Researcher: The target is a bacterial DinB-like domain-containing protein.

Target sequence: MEPWLRPDDAEAADPTEYHFLDLFKSLEQAFYWLREHLEATPADALWWEPAPGIPSIGSRIHHVICSSERLATYAFSRNPDYEALAAEAQHDWTLPEPLPSKEDLLADLEALHEGIRQRLRLLAPDALYRQRYVGRRRIPVRRSTILHHIAEHAAYHAGQLILVLRLWQAHHPRRADA

Starting minibinder: MAFLRKKAIRELKAFVKFYFDGDDSSSSDSSSTSFASSSIAKRFVKWILDIDEDDLDPSHKEFIKKFRKKLRLRLRR

Predicted complex (target, then binder):
């Protein structure tokens, strides 16, 4: 069952907590899509590029992991190193050598997702809305806005990821058999 | 939201037991073998040390303070 359809906790009836629950579900759903689509990806499809300038499935997962870790740092870190984080952002699409396996990417994705869950669950209710700062310019942003952006950015790439997989299947019909 | 926060603190306590008892994660009630892996454990330690205590739910604050103190002492060796 997809995360957005799963029942809320029975103790979550208080309307003041609806935003937290919706945010939590949005994060769960986005990472569910990434995980499901990556798991469905054959190893020989992982680094396939459908055309010049269109990143592979593996590149998109790597980018989402790097970007989401950075966004989580902006959202949660007591003392972010804004210059270092901004410098790291220039390299999200730079792949590690050697290329990670599918299993490595799945493990990193799960570690990222679990780390976000734990930090979010430990927040005091009012802390969800505290102002944070993003980027070298230290643009003021509510923590909840950063967390919503993690979810929407992950979902954005999950949608592109499944499209790349379907294009790969169209070019490799005998391997698309399930 | 007390249930989700209670679940989070139970999972954190299980991690603390695993981390200070070595690499055996099989004692955790969660099926989070990925949670107990060395890579996840290192990332978890990093973010725990970096939490702003003023952001924490008051019911968890003292436990987190004690845990961070133990982590800092262990990492200084």
């Amino acid at each position: 069952m997809e995360p957005w359809l799963r029942p809320d906790d029975a103790e979550a009836a208080d309307p003041t907590e609806y935003h937290f629950l919706d945010l939590f579900k949005s994060l769960e759903q986005a990472f569910y899509w990434l995980r499901e689509h990556l798991e469905a990806t054959p190893a020989d499809a992982l680094w396939w590029e459908p055309a010049p300038g269109i990143p592979s499935i593996g590149s998109r997962i790597h980018h989402v992991i790097c970007s989401s870790e950075r966004l989580a740092t902006y959202a949660f870190s007591r003392n972010p190193d804004y210059e270092a984080l901004a410098a790291e952002a220039q390299h999200d699409w730079t792949l590690p050598e050697p290329l990670p396996s599918k299993e490595d990417l799945l493990a990193d994705l799960e570690a990222l997702h679990e780390g976000i869950r734990q930090r979010l669950r430990l927040l005091a209710p009012d802390a969800l809305y505290r102002q944070r700062y993003v980027g070298r310019r230290r643009i003021p942003v509510r923590r909840s806005t950063i967390l919503h952006h993690i979810a929407e950015h992950a979902a954005y790439h999950a949608g592109q990821l499944i499209l790349v997989l379907r294009l790969w299947q169209a070019h490799h019909p005998r391997r698309a058999d399930a | 939201m007390a249930f989700l926060r209670k679940k989070a603190i139970r999972e954190l306590k299980a991690f603390v037991k695993f981390y200070f008892d070595g690499d055996d994660s099989s004692s955790s009630d969660s099926s989070s073998t990925s949670f107990a892996s060395s890579s996840i454990a290192k990332r978890f330690v990093k973010w725990i040390l970096d939490i702003d205590e003023d952001d924490l739910d008051p019911s968890h604050k003292e436990f987190i303070k004690k845990f961070r103190k133990k982590l800092r002492l262990r990492l200084r060796r």

All structures and outcomes here are computed predictions, with nothing measured in a lab.

The first variant changes the binder's F to A at position 3, A to G at position 8 and D to V at position 50. In helix 1, F3 rests on target D9 and A8 on target R121, while D50 in helix 3 hydrogen-bonds to target S77 and R78. Would these edits strengthen the grip?

Modeller: No, the predicted grip weakens, so the starting design remains the incumbent. A3 and G8 only graze the target, and V50 keeps the backbone bond to R78 but loses the bond to S77. Any of these losses could be responsible.

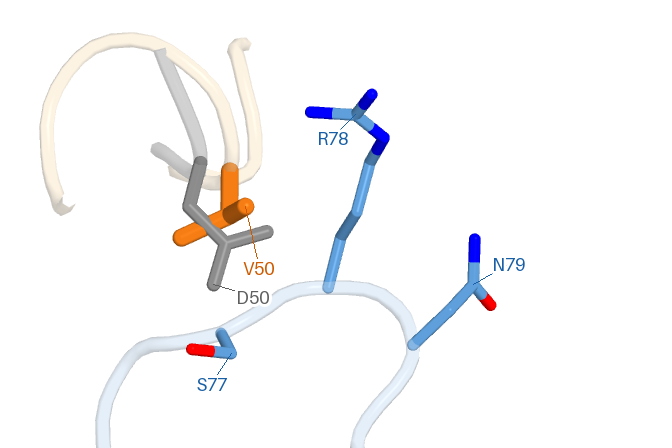
D to V at position 50 beside target S77, R78 and N79, with the old side chain gray, the new one orange and target residues blue. These views use one predicted model apiece and draw its polar contacts as dashes; the description keeps to bonds found in a majority of the models.

Researcher: Binder L4, in helix 1, lies against target F20. What is the expected binding outcome of L to M at position 4?

Modeller: Likely comparable to the incumbent, so leucine stays. Methionine reaches target F24 as well as F20, which suggests that either greasy side chain suits this aromatic patch.

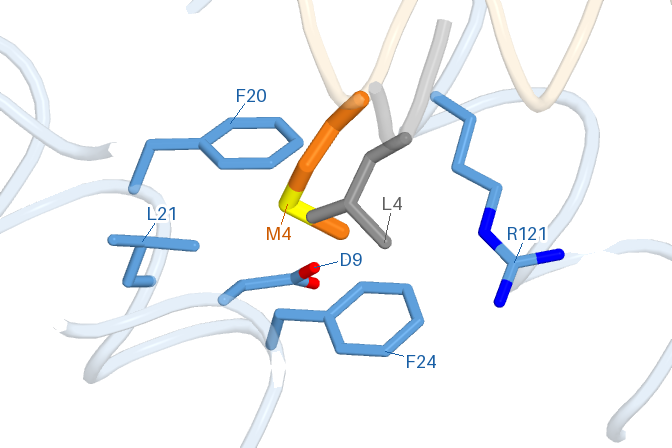
L to M at position 4, near target F20, L21 and F24.

Researcher: Binder D55, in a loop, forms salt bridges with target R130 and R143, touches A127 and bonds backbone to backbone with A124. Can the variant with D to W at position 55 out-bind the incumbent?

Modeller: No, it is predicted to fall far short, and the binder cannot be placed reliably. A bulky, neutral ring is presumably a poor substitute for a small acid beside the target's arginines.

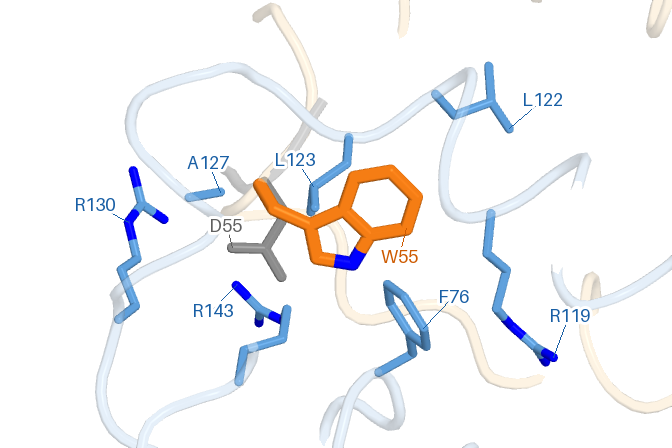
D to W at position 55, with target A127, R130 and R143.

Researcher: Binder A8 sits against target R121. Would A to E at position 8 tighten the hold?

Modeller: No, the modelled hold loosens. Glutamate only brushes R121, forming no salt bridge, and the binder shifts, losing the contact between its R5 and target P125. This spot may have too little room for a long, charged side chain.

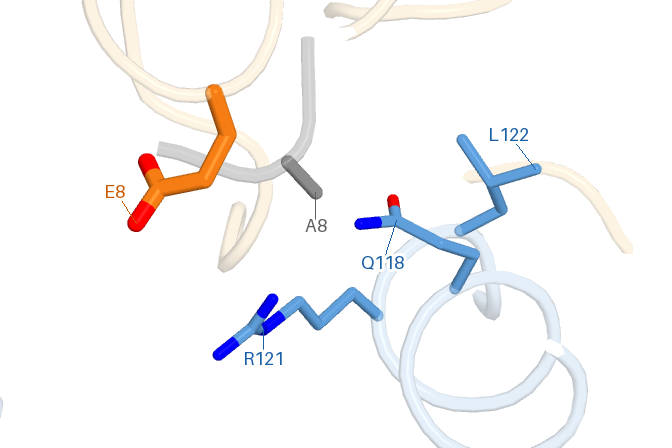
A to E at position 8, facing target Q118, R121 and L122.

Researcher: Back at the binder aspartate that pairs with target R130 and R143, what is expected of D to I at position 55?

Modeller: Binding is likely impaired relative to the incumbent, and no dependable arrangement emerges. Isoleucine is smaller than tryptophan but equally uncharged, so the missing charge is a plausible common cause.

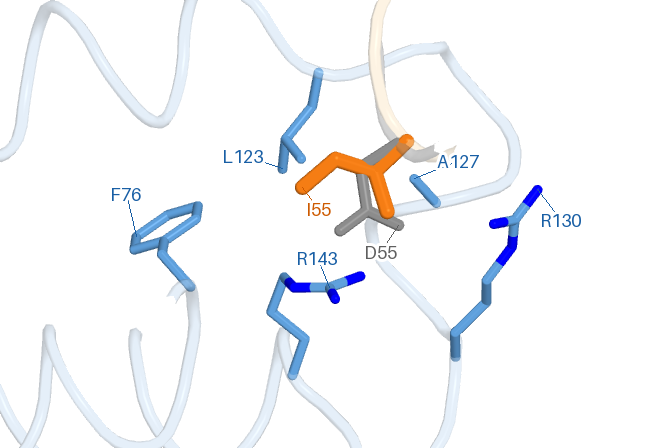
D to I at position 55, among target L123, A127, R130 and R143.

Researcher: Binder I51, in the loop after helix 3, hydrogen-bonds through its backbone to target R78. Can I to H at position 51 beat the incumbent?

Modeller: No, its computed binding is much worse, and its placement is uncertain. Histidine could offer the same backbone bond, so the contacts do not explain the drop.

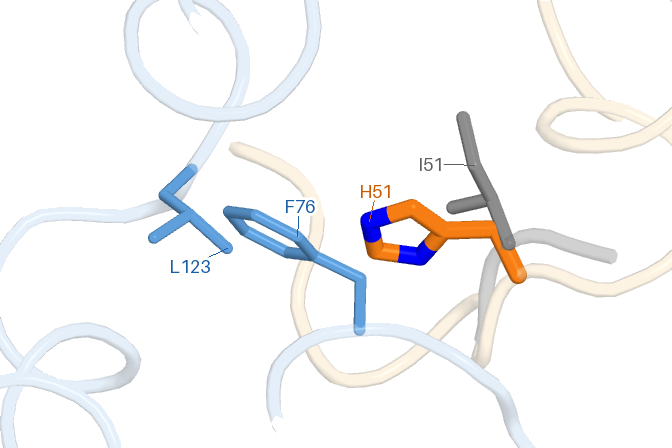
I to H at position 51, with target F76 and L123.

Researcher: Binder D50 hydrogen-bonds to target S77 and the backbone of R78. Would D to R at position 50 strengthen the grip?

Modeller: No, a weaker grip is predicted, with no trustworthy picture of the complex. One possibility is that a positive charge is unwelcome so near target R78.

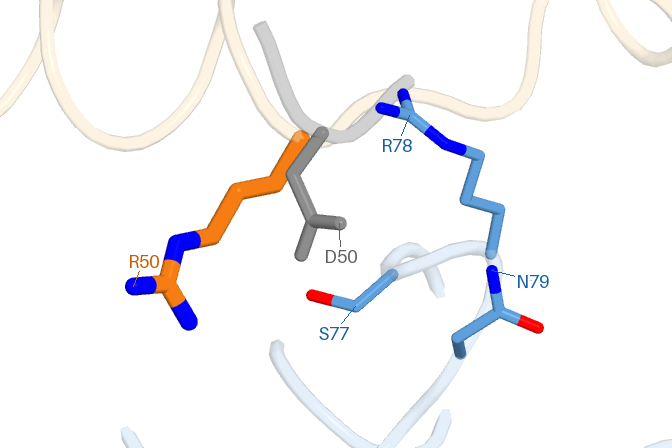
D to R at position 50, alongside target S77, R78 and N79.

Researcher: The next variant combines L to I at position 4, S to R at position 39 and D to V at position 57. Binder L4 touches target F20, S39 in helix 3 grazes target D108, and loop residue D57 skims target L122 and A124. How is binding expected to compare?

Modeller: It is likely improved, and this variant becomes the incumbent. I4 contacts target F20, F24 and R121, R39 forms a salt bridge with D108, and V57 settles on A124. Binder A2 also takes over from M1 at target E17 and F20. Better packing and charge pairing may both help, but no single edit can take the credit.

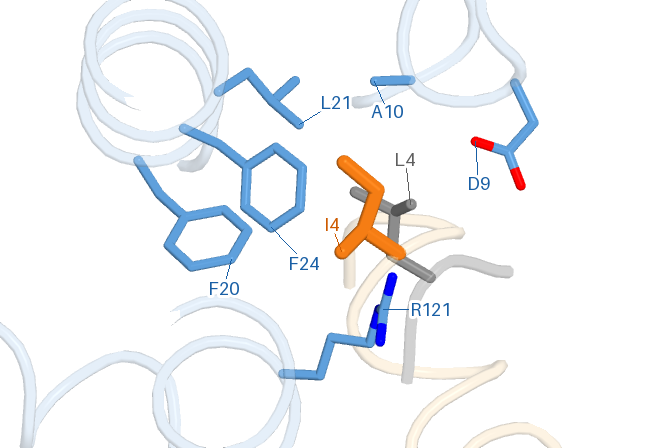
L to I at position 4, with target D9, F20, F24 and R121.

Researcher: Binder W47, in helix 3, now lies on target G115, Q118 and R119. Can the variant with W to Y at position 47 out-bind the incumbent?

Modeller: Yes, in the prediction it can, and the edit is carried forward. Tyrosine rests against target F76 and R119, and the binder shifts. Its F15 meets target G115, and its S34 and S37 hydrogen-bond to target D108, although R39 loses its salt bridge there. The smaller ring may let the whole binder seat better.

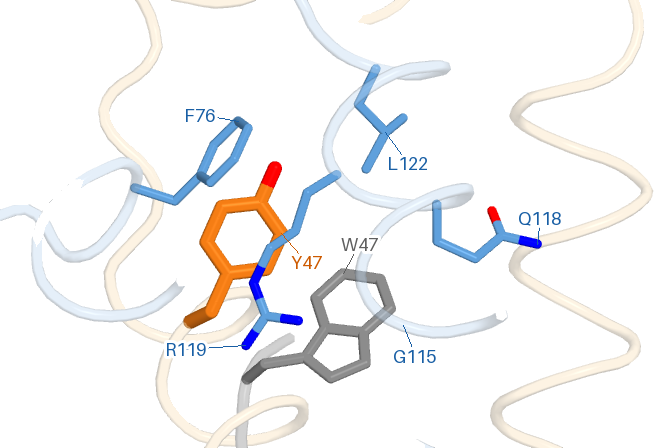
W to Y at position 47, near target F76, G115, Q118 and R119.

Researcher: Binder loop residue D54 has only a glancing contact with target R130. Would D to Y at position 54 firm up the grip?

Modeller: No, predicted binding stays roughly where it was, and aspartate is retained. Tyrosine merely skims target A127 and R130, so this position seems peripheral.

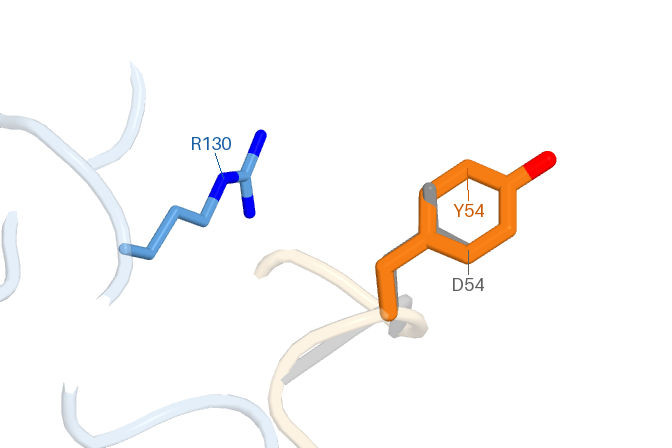
D to Y at position 54, beside target R130.

Researcher: Binder H60, in helix 4, lightly brushes target R121 and L122. What is the expected outcome of H to S at position 60?

Modeller: Likely impaired relative to the incumbent. Serine makes no lasting contact, and the binder moves, its E11 no longer packing against target R121 nor its F15 against E114. Histidine may help position the helices despite its faint contact.

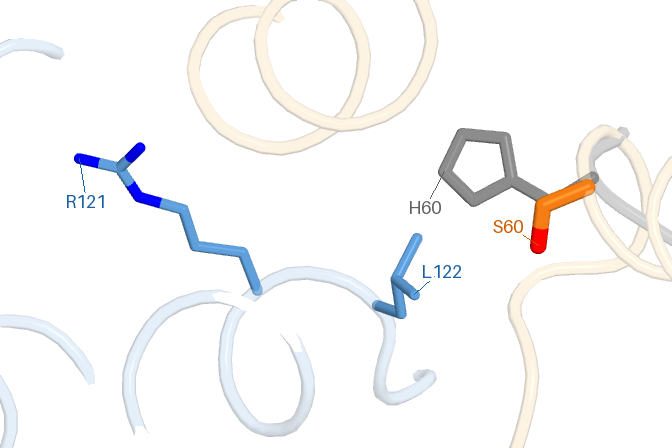
H to S at position 60, with target R121 and L122.

Researcher: Binder L12, in helix 1, makes a backbone hydrogen bond to target Q118. Can L to A at position 12 outdo the incumbent?

Modeller: No, modelled binding falls far short. Alanine has no steady contact with the target, and the binder shifts, losing helix 1 packing at target D9, E114 and R121. Since alanine has the same backbone, leucine's bulk probably supports the binder's own fold.

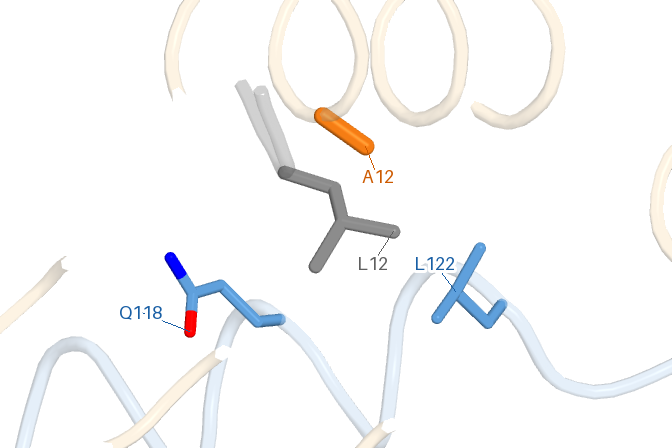
L to A at position 12, near target Q118 and L122.

Researcher: Consider F to Q at position 44, D to E at position 55 and V to A at position 57 together. Binder F44, in helix 3, covers target G115, Q118 and R119, D55 pairs with target R130 and R143, and V57 touches target A124. Would they strengthen binding?

Modeller: No, they weaken it in the prediction. Yet Q44 hydrogen-bonds to Q118 and R119, E55 keeps the salt bridges, and A57 gains a backbone bond to target L122. New polar bonds may not repay the lost hydrophobic packing, or glutamate may be too long, but the effects cannot be separated.

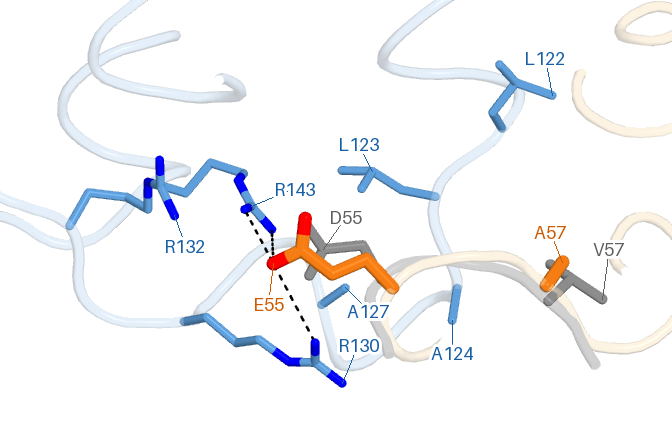
D to E at position 55 and V to A at position 57, with target L122, A124, R130 and R143.

Researcher: Binder A2, in the loop before helix 1, has no steady target contact in the incumbent. What should we expect from A to L at position 2?

Modeller: Predicted binding improves, making this the new incumbent. Leucine nestles among target D9, A13, E17, F20 and L21. It probably buries a partly hydrophobic patch that alanine is too short to cover.

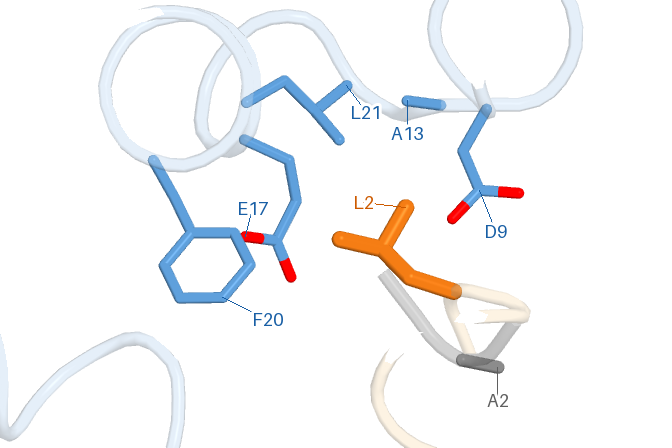
A to L at position 2, among target D9, A13, E17, F20 and L21.

Researcher: Besides its salt bridges, binder D55 rests on target L123 and A127 and bonds to the backbone of A124. Can D to V at position 55 out-bind the incumbent?

Modeller: No, it is predicted to bind far worse. Valine keeps that packing and backbone bond but loses the bridges to target R130 and R143, and the binder shifts. Together with tryptophan and isoleucine, this points to the negative charge as the loop's anchor.

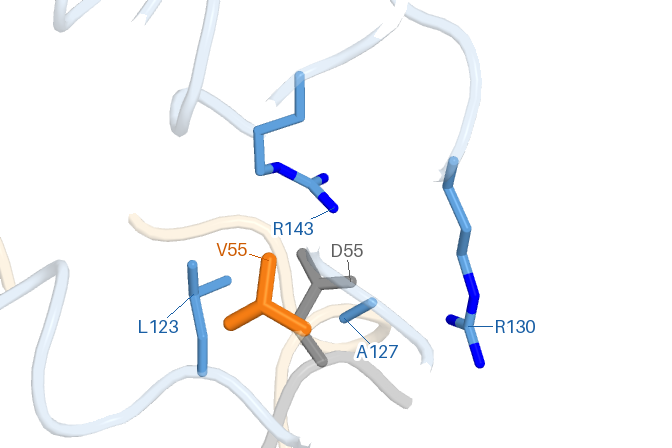
D to V at position 55, beside target L123, A127, R130 and R143.

Researcher: Binder F3 leans on target D9 and hydrogen-bonds to it through the backbone. Would F to E at position 3 improve the grip?

Modeller: No, computed binding is about the same, so phenylalanine stays. Glutamate preserves those contacts, suggesting that they depend little on the kind of side chain.

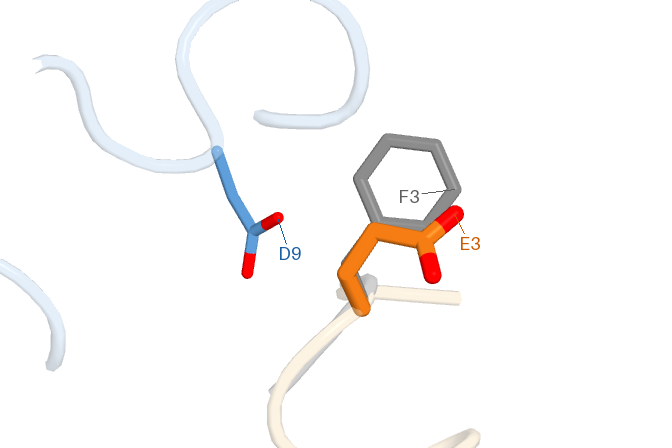
F to E at position 3, next to target D9.

Researcher: Binder R43, in helix 3, lies against target E69 and T73 and forms a salt bridge with E88. What is the expected outcome of R to G at position 43?

Modeller: Likely comparable, and the incumbent stands. Glycine scarcely reaches target E69 and R119, so the contacts do not readily explain the tie. Binder R39 also pairs with E88 in the incumbent, which might make R43 dispensable.

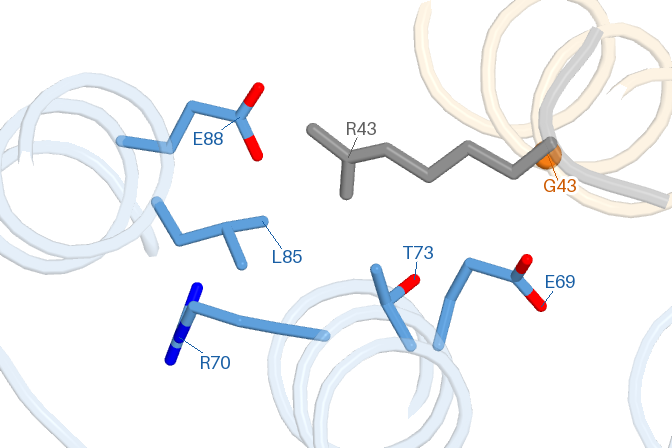
R to G at position 43, with target E69, T73 and E88.

Researcher: Which design comes out best overall?

Modeller: The one carrying A to L at position 2, L to I at position 4, S to R at position 39, W to Y at position 47 and D to V at position 57. It is predicted to bind far better than the start, with a confidently modelled interface.

Its sequence: MLFIRKKAIRELKAFVKFYFDGDDSSSSDSSSTSFASSRIAKRFVKYILDIDEDDLVPSHKEFIKKFRKKLRLRLRR

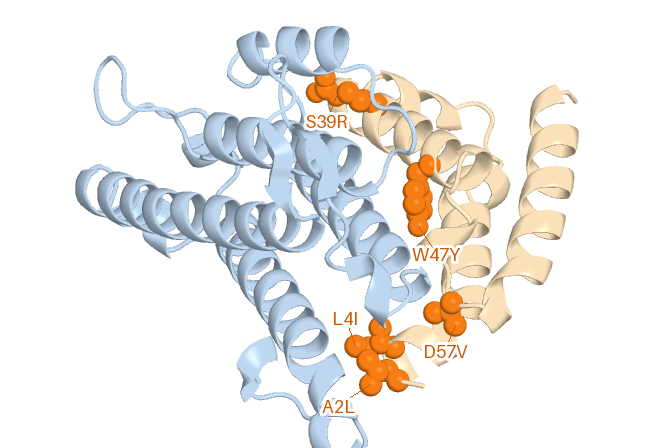
The whole final complex, with the target pale blue, the binder pale orange and side chains that differ from the start as orange spheres.

Researcher: What does this target want from a binder?

Modeller: The predictions favor aspartate at binder position 55, facing target R130 and R143. They favor hydrophobic side chains on the patch around target F20, with leucine at position 2 and an aliphatic residue at 4, and tyrosine over tryptophan at 47, against target F76 and R119. Binder R39 by the target's acids, F44 over G115 and V57 on A124 belong to the preferred design too, though their support comes only from combined edits.

They also favor keeping a small alanine at binder position 8 and leaving L12, I51 and H60 alone, however modest their contacts look. Positions 3, 43 and 54 each tolerate a very different residue without gain. The changes to avoid are an uncharged, hydrophobic side chain at 55, arginine at 50 near target R78, glutamate at 8, histidine at 51, and trimming the side chains at 12 or 60, which may hold the binder in shape.